# Fitting a minibinder to a fascin domain from Botryobasidium botryosum

How can a helical protein grip a surface where acidic, basic and oily side chains lie side by side? Its nonpolar groups must fit snugly, while its charges must find partners or stay in water. That is the problem at this largely loop-built site on a fascin domain-containing protein from Botryobasidium botryosum FD-172 SS1.

Target sequence, possibly one domain of the protein: MSLGNGTYLIQSKANGAPIGRHPVEDKSLIPKEVFALPQNAINIMDGRQPEWTLQKLEGGKYRLTIGNTSTGVVNGGVRGIFFDHSEAAEWSVESVGNELYEVSFDGKFWTLASDSADDFRGPKVLVGEKQGDASLFRFIRVARGN

Starting binder, 81 residues: SLSKKEKAEKFEKAKKEFSKEIKKLLSQVQENTKNKEKIIKAINKLQKKIEKLLKKVDDDDEIEYLQEALGFLDFLKDKLQ

Predicted starting complex, target first:
Amino acid sequence: MSLGNGTYLIQSKANGAPIGRHPVEDKSLIPKEVFALPQNAINIMDGRQPEWTLQKLEGGKYRLTIGNTSTGVVNGGVRGIFFDHSEAAEWSVESVGNELYEVSFDGKFWTLASDSADDFRGPKVLVGEKQGDASLFRFIRVARGN
Amino acid sequence: SLSKKEKAEKFEKAKKEFSKEIKKLLSQVQENTKNKEKIIKAINKLQKKIEKLLKKVDDDDEIEYLQEALGFLDFLKDKLQ
Repeated sequence: MSLGNGTYLIQSKANGAPIGRHPVEDKSLIPKEVFALPQNAINIMDGRQPEWTLQKLEGGKYRLTIGNTSTGVVNGGVRGIFFDHSEAAEWSVESVGNELYEVSFDGKFWTLASDSADDFRGPKVLVGEKQGDASLFRFIRVARGN
Repeated sequence: SLSKKEKAEKFEKAKKEFSKEIKKLLSQVQENTKNKEKIIKAINKLQKKIEKLLKKVDDDDEIEYLQEALGFLDFLKDKLQ
């Protein structure tokens, strides 16, 4: 089933982690990396998970927004972009069943970085070749009222 | 250049070590089982190492990691007070 407009939680199939920007960011407005957030980050947010805004576009693609940023591909990864929204990707979000989705742009997929597992912020979400569960994400609609 | 690749590899190694130390300090803060002054001293020492490397890097992603690590360590110190 295709996703409608609205607010969603996004979680990695690979490790169950919520997907989002890290709660402790520097003050710069450069494009911000998106992570599979470790439990310690969720604890900083008092158990809240990042909320994404999905906007369905012409042709069935999506704009995915997190924390006042539209997301796109920057330096091989998913990042939140504060300005110049023309750099935002129009993401393909395709169901594979059981609330699991593959997210892609230009034939490349959201996938968790395996070699950044030691980053205190958690694995980055890269845009590259599909890699099993690391490229599968659960989208959970947040009921009205966010 | 050869120097560029070697700098990136050296940074990734440092990032891995800093992240390990940060996770260890976080665990100590959450467990609240150690002397707060000892934890704060360890945080300050790690911040100085990070600040030293921050002066040497010019890649935006490397700068962002180091600055976010410093901010996270400030957050941990605030939690101890």

Every structure here, and every gain, loss or lack of change, is a computed estimate rather than a measurement. Each mutant makes one replacement in the template, meaning the leading design at that point, and is compared with it. The binder meets the target through its first and third helices.

## Asn32Gly

Problem: Binder Asn32 lies in a loop and has no lasting contact with the target. What happens when glycine replaces it?

Solution: The replacement is predicted to be harmless, though no improvement, so the template stays. Gly32 also makes no steady contact, which probably leaves the interface indifferent to it.

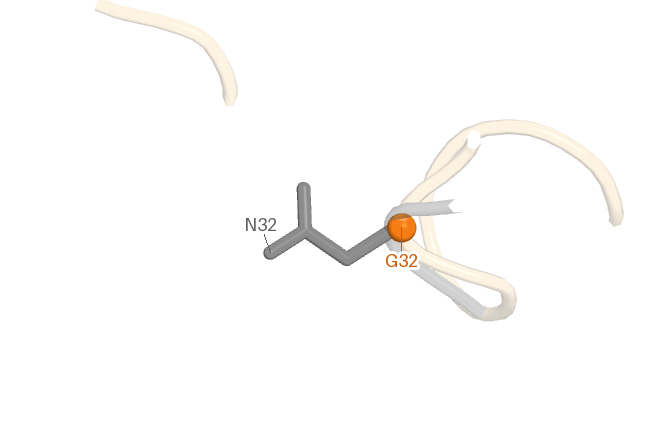
Asn32Gly, with the old side chain in gray and the new residue in orange; target residues, blue in other close-ups, are too distant to be drawn. Here and below, any dashes link polar atoms that lie close in one sampled model; a bond that most other predictions lack is treated as absent in the text.

## Glu68Lys

Problem: Binder Glu68, in the third helix, rests against target Glu25 and Asp26, close to the latter's negative charge, and forms a salt bridge with target Arg121. How does lysine fare?

Solution: It is expected to hurt badly, and the model cannot place the binder reliably. Lysine might suit the acids, but it would replace attraction to Arg121 with repulsion. That salt bridge appears to matter more, and Glu68 is kept.

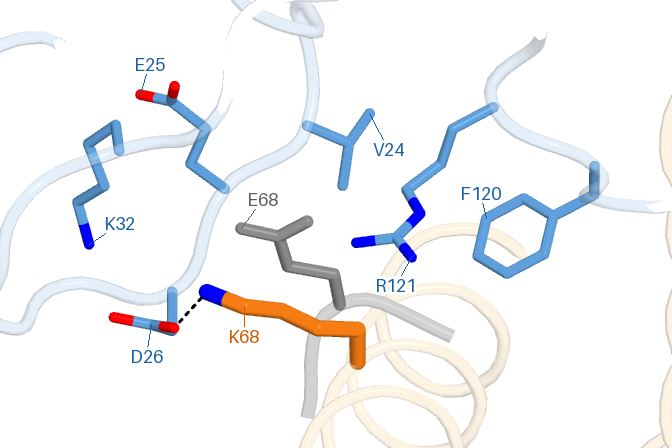
Glu68Lys with target Val24, Glu25, Asp26, Lys32, Phe120 and Arg121.

## Ile22Phe

Problem: Binder Ile22, in the first helix, lies against target Phe120. What does an aromatic ring do here?

Solution: The mutant is far inferior by the score and is dropped. No dependable binding arrangement emerges. Two rings can stack well, but this space seems shaped for the smaller, branched isoleucine.

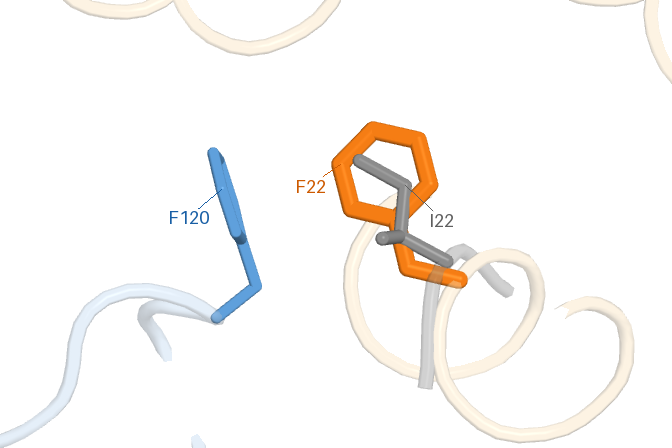
Ile22Phe beside target Phe120.

## Tyr65Gln

Problem: Binder Tyr65, in the third helix, touches target Asp119, Phe120 and Arg121. What follows from a change to glutamine?

Solution: The modelled interaction gets much weaker, with no trustworthy docking, so tyrosine stays. Glutamine can form hydrogen bonds, but probably cannot supply the broad, rigid face that the ring presents to this loop.

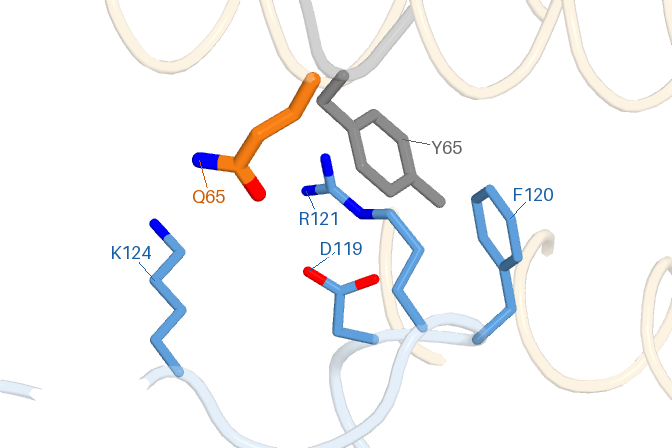
Tyr65Gln with target Asp119, Phe120, Arg121 and Lys124.

## Gln30Lys

Problem: Binder Gln30, in the first helix, only grazes target Asn40 and Asn43. Does a positive charge make a difference?

Solution: Lysine is predicted to be harmless and is not adopted. It just brushes Asn43, suggesting a peripheral position where either long polar side chain can remain in water.

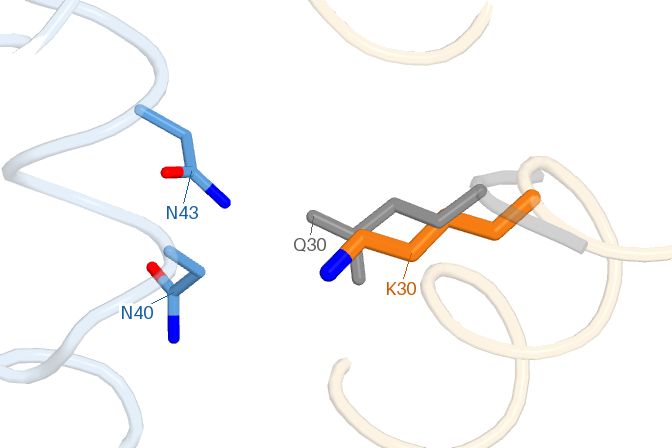
Gln30Lys near target Asn40 and Asn43.

## Ser19Asp

Problem: Binder Ser19, in the first helix, touches target Asp119 and Phe120 and hydrogen-bonds to the Phe120 backbone. What is the effect of aspartate?

Solution: The score puts the mutant about level with the template, which is retained. Asp19 keeps the backbone hydrogen bond and touches Asp119 despite their like charges. Its contact with the rest of Phe120 goes, as does binder Lys16's pairing with target Asp118, while binder Lys15 no longer sits near the like charge of target Lys124. Preserving the hydrogen bond may be what makes the acid tolerable.

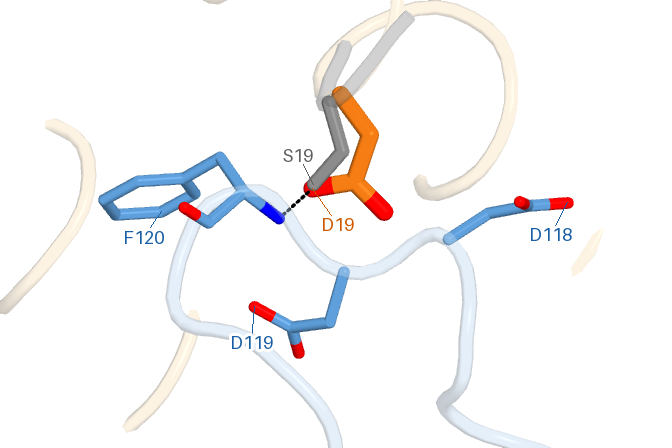
Ser19Asp with target Asp118, Asp119 and Phe120.

## Ser19His

Problem: Histidine can also form hydrogen bonds. How does it do in place of binder Ser19, against target Asp119 and Phe120?

Solution: This replacement is predicted to be very harmful and is discarded. The binder's placement becomes uncertain, perhaps because a stiff ring cannot reach the target backbone without crowding the loop.

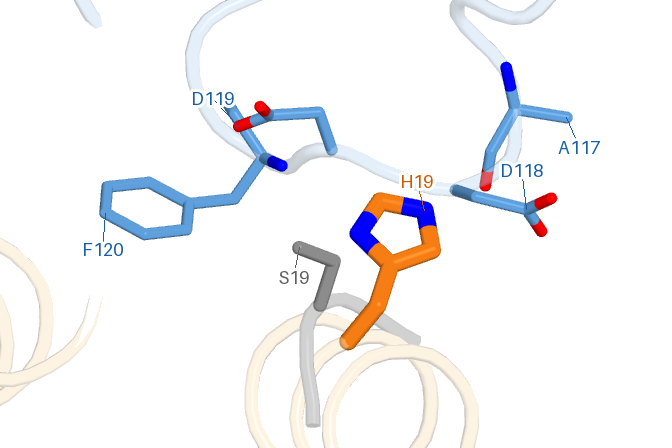
Ser19His with target Ala117, Asp118, Asp119 and Phe120.

## Ser19Phe

Problem: Binder Ser19 offers a small hydroxyl to the backbone of target Phe120. What if it becomes a nonpolar phenylalanine?

Solution: Phenylalanine is expected to hurt severely, and serine remains. No convincing complex is obtained. The side chain cannot make the hydrogen bond and probably shares histidine's problem of rigid bulk.

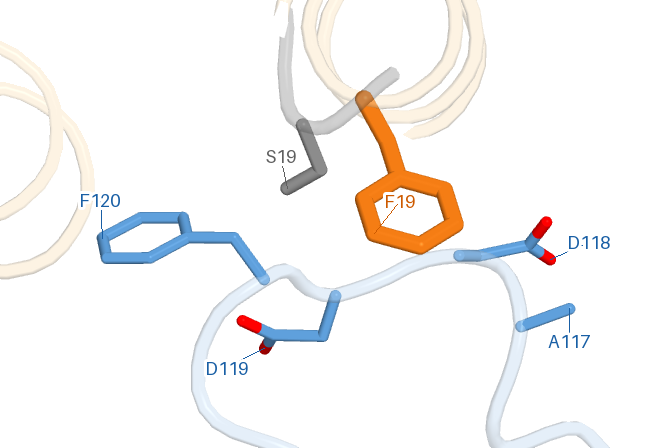
Ser19Phe with target Ala117, Asp118, Asp119 and Phe120.

## Ala69Tyr

Problem: Binder Ala69, in the third helix, meets target Phe120 with its methyl group. What does the larger tyrosine bring?

Solution: A much weaker modelled interaction results, and the template is unchanged. The model finds no secure fit. Alanine's small size likely leaves room for Phe120, and tyrosine would compete for that room.

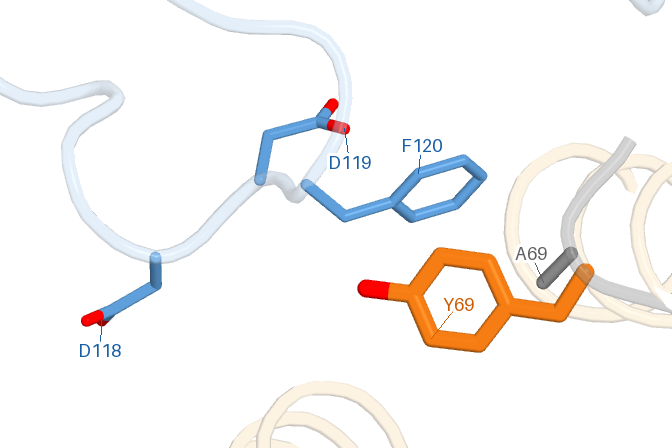
Ala69Tyr with target Asp118, Asp119 and Phe120.

## Tyr65Pro

Problem: Binder Tyr65 spans target Asp119, Phe120 and Arg121. How does proline perform in its place?

Solution: By the score it is greatly inferior, so it is set aside. The complex cannot be modelled with confidence. Proline removes the aromatic face and, lacking a backbone amide hydrogen, may also distort the third helix.

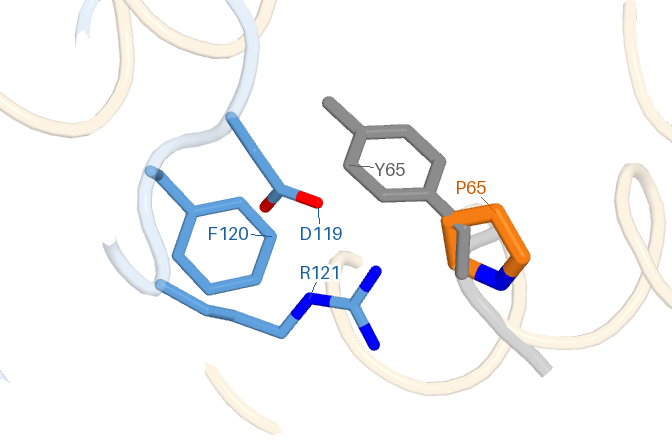
Tyr65Pro with target Asp119, Phe120 and Arg121.

## Ile22Leu

Problem: Binder Ile22 contacts target Phe120. What happens with leucine, which has the same atoms but branches farther from the backbone?

Solution: Leucine is predicted to be harmful, though less so than phenylalanine, and isoleucine is kept. Leu22 still touches Phe120, but binder Phe72 loses contact with target Ile44. The shape at position 22 may therefore help arrange the neighboring nonpolar contacts.

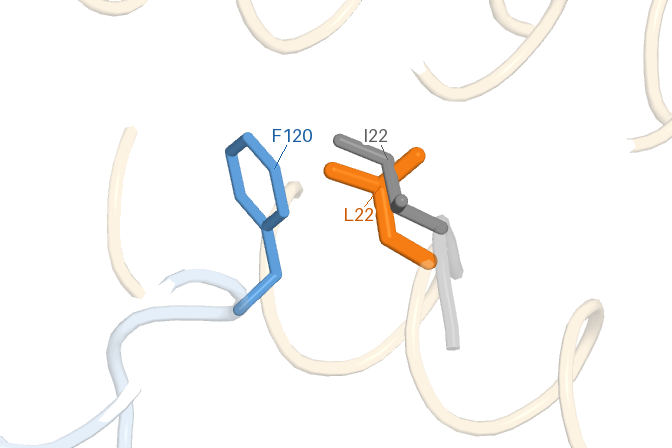
Ile22Leu beside target Phe120.

## Asp61Lys

Problem: Binder Asp61, in the third helix, hydrogen-bonds to target Asn75 and forms a salt bridge with Arg79 on a target strand. What does reversing its charge do?

Solution: The reversal is expected to hurt greatly and is not carried forward. No reliable binding geometry is found. Lysine facing Arg79 would turn an attractive pair into a repulsive one, the likely cause.

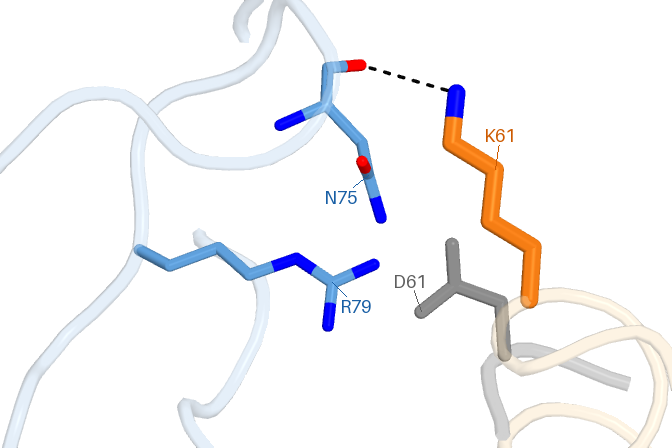
Asp61Lys with target Asn75 and Arg79.

## Tyr65Met

Problem: Methionine is long, flexible and nonpolar. How does it compare with binder Tyr65 against target Asp119, Phe120 and Arg121?

Solution: The modelled interaction gets far weaker, and tyrosine is retained. Yet Met65 touches all three residues. Binder Glu64 also shifts away from target Glu33, contacting target Asp26 and pairing with target Lys32. These contacts do not explain the loss. Taken with glutamine and proline, the result suggests that tyrosine's ring, or its hydroxyl, contributes more than mere proximity.

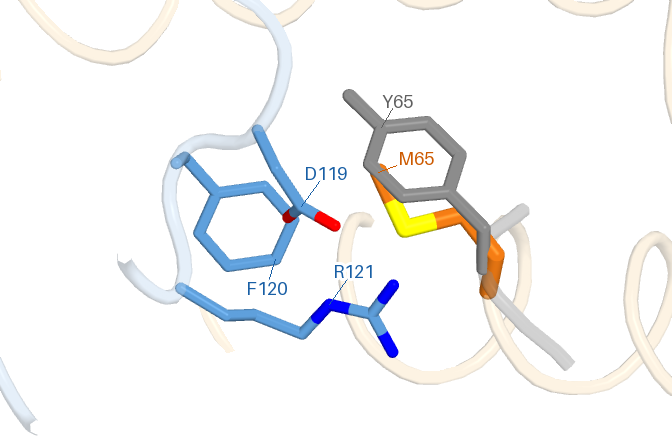
Tyr65Met with target Asp119, Phe120 and Arg121.

## Lys16Ala

Problem: Binder Lys16, in the first helix, touches target Asp118 and forms a salt bridge with it. What comes of trimming it to alanine?

Solution: The score shows essentially no change, and the template keeps lysine. Ala16 still touches Asp118, without the charge pairing. That salt bridge seems to contribute little, as is common when water competes for both charges.

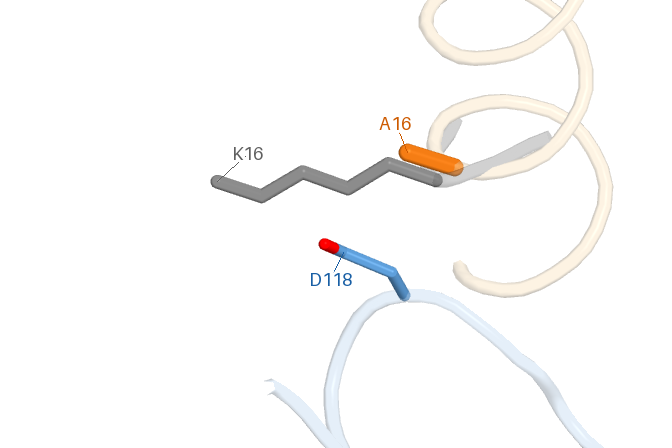
Lys16Ala beside target Asp118.

## Gln67Arg

Problem: Binder Gln67, in the third helix, rests against target Asp26. How does arginine change matters?

Solution: It is predicted to be helpful, and this mutant becomes the template. Arg67 touches Asp26, although no salt bridge appears in this model, and binder Lys16 loses its bridge to target Asp118. A positive charge plausibly suits this acidic loop, especially with binder Glu64 and Glu68 nearby.

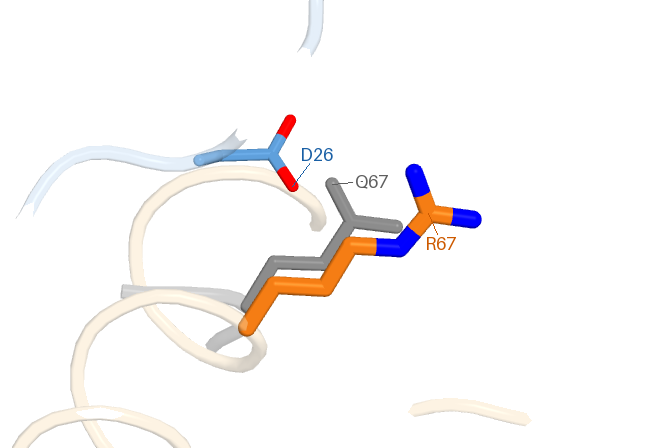
Gln67Arg beside target Asp26.

## Ser19Glu

Problem: In the template carrying Arg67, binder Ser19 still touches target Asp119 and Phe120 and bonds to the Phe120 backbone. What does glutamate do?

Solution: The modelled interaction gets stronger, so Glu19 joins the template. It keeps those contacts and the hydrogen bond and also reaches target Asp118, while binder Phe72 gains contact with target Asn40. The added contact may outweigh the like charge of Asp119. Glutamate is longer than aspartate and more flexible than the rings, which could explain its advantage, although those were tested without Arg67.

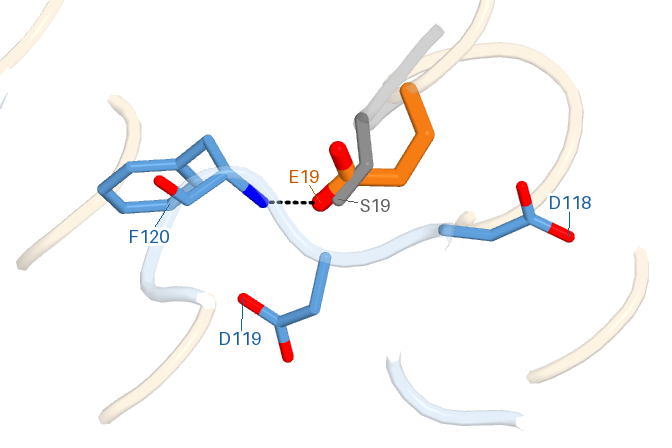
Ser19Glu with target Asp118, Asp119 and Phe120.

## Glu64Thr

Problem: In the template with Arg67 and Glu19, binder Glu64 on the third helix touches target Ile30 and forms a salt bridge with target Lys32, while lying near the acidic target Asp26 and Glu33. How does threonine fare?

Solution: This mutant is superior by the score and becomes the template. Thr64 touches Asp26 and gives up the Ile30 contact and the salt bridge. Relief from repulsion by two acids probably more than repays those losses.

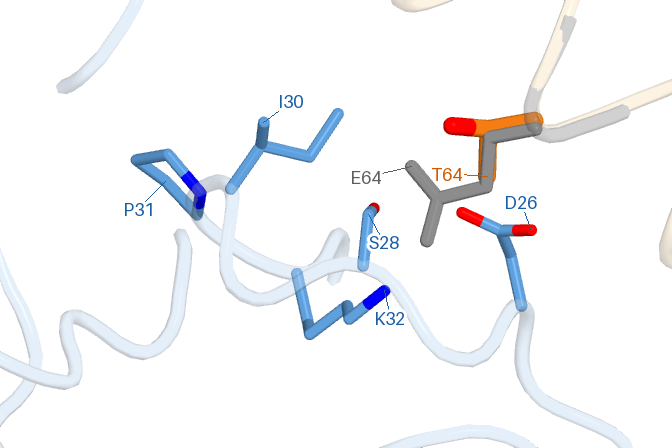
Glu64Thr with target Asp26, Ser28, Ile30, Pro31 and Lys32.

## The resulting design

The best design combines Gln67Arg, Ser19Glu and Glu64Thr. It is far superior to the starting binder by the score, and its interface is predicted with confidence. In this model, binder Arg67 does form a salt bridge with target Asp26, and binder Glu68 hydrogen-bonds to the Asp26 backbone.

Final sequence: SLSKKEKAEKFEKAKKEFEKEIKKLLSQVQENTKNKEKIIKAINKLQKKIEKLLKKVDDDDEITYLREALGFLDFLKDKLQ

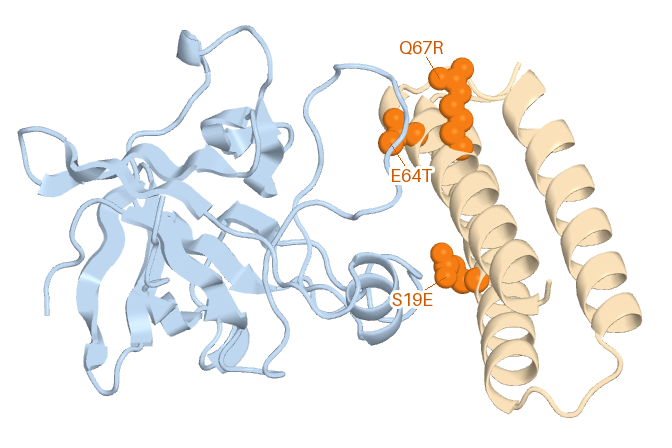
The final complex, with the target pale blue, the binder pale orange and the side chains that differ from the start as orange spheres.

## What this target wants from a binder

The predictions favor a close fit around target Phe120: isoleucine at binder position 22, tyrosine at 65 and a small alanine at 69. At binder position 19, they favor a ring-free polar side chain that bonds to the Phe120 backbone, with glutamate doing best. Binder Leu26, Phe72 and Phe75 extend the contact to target Asn40 and Ile44, and binder Lys15 pairs with target Asp119, but these positions were not varied.

For charge, the models prefer acids at binder positions 61 and 68, facing target Arg79 and Arg121, with arginine at 67 and neutral threonine at 64 beside target Asp26. Binder positions 16, 30 and 32 each tolerate the one replacement tried. The predictions argue against rings at 19, 22 or 69, leucine at 22, giving up Tyr65, and positive charge at 61 or 68.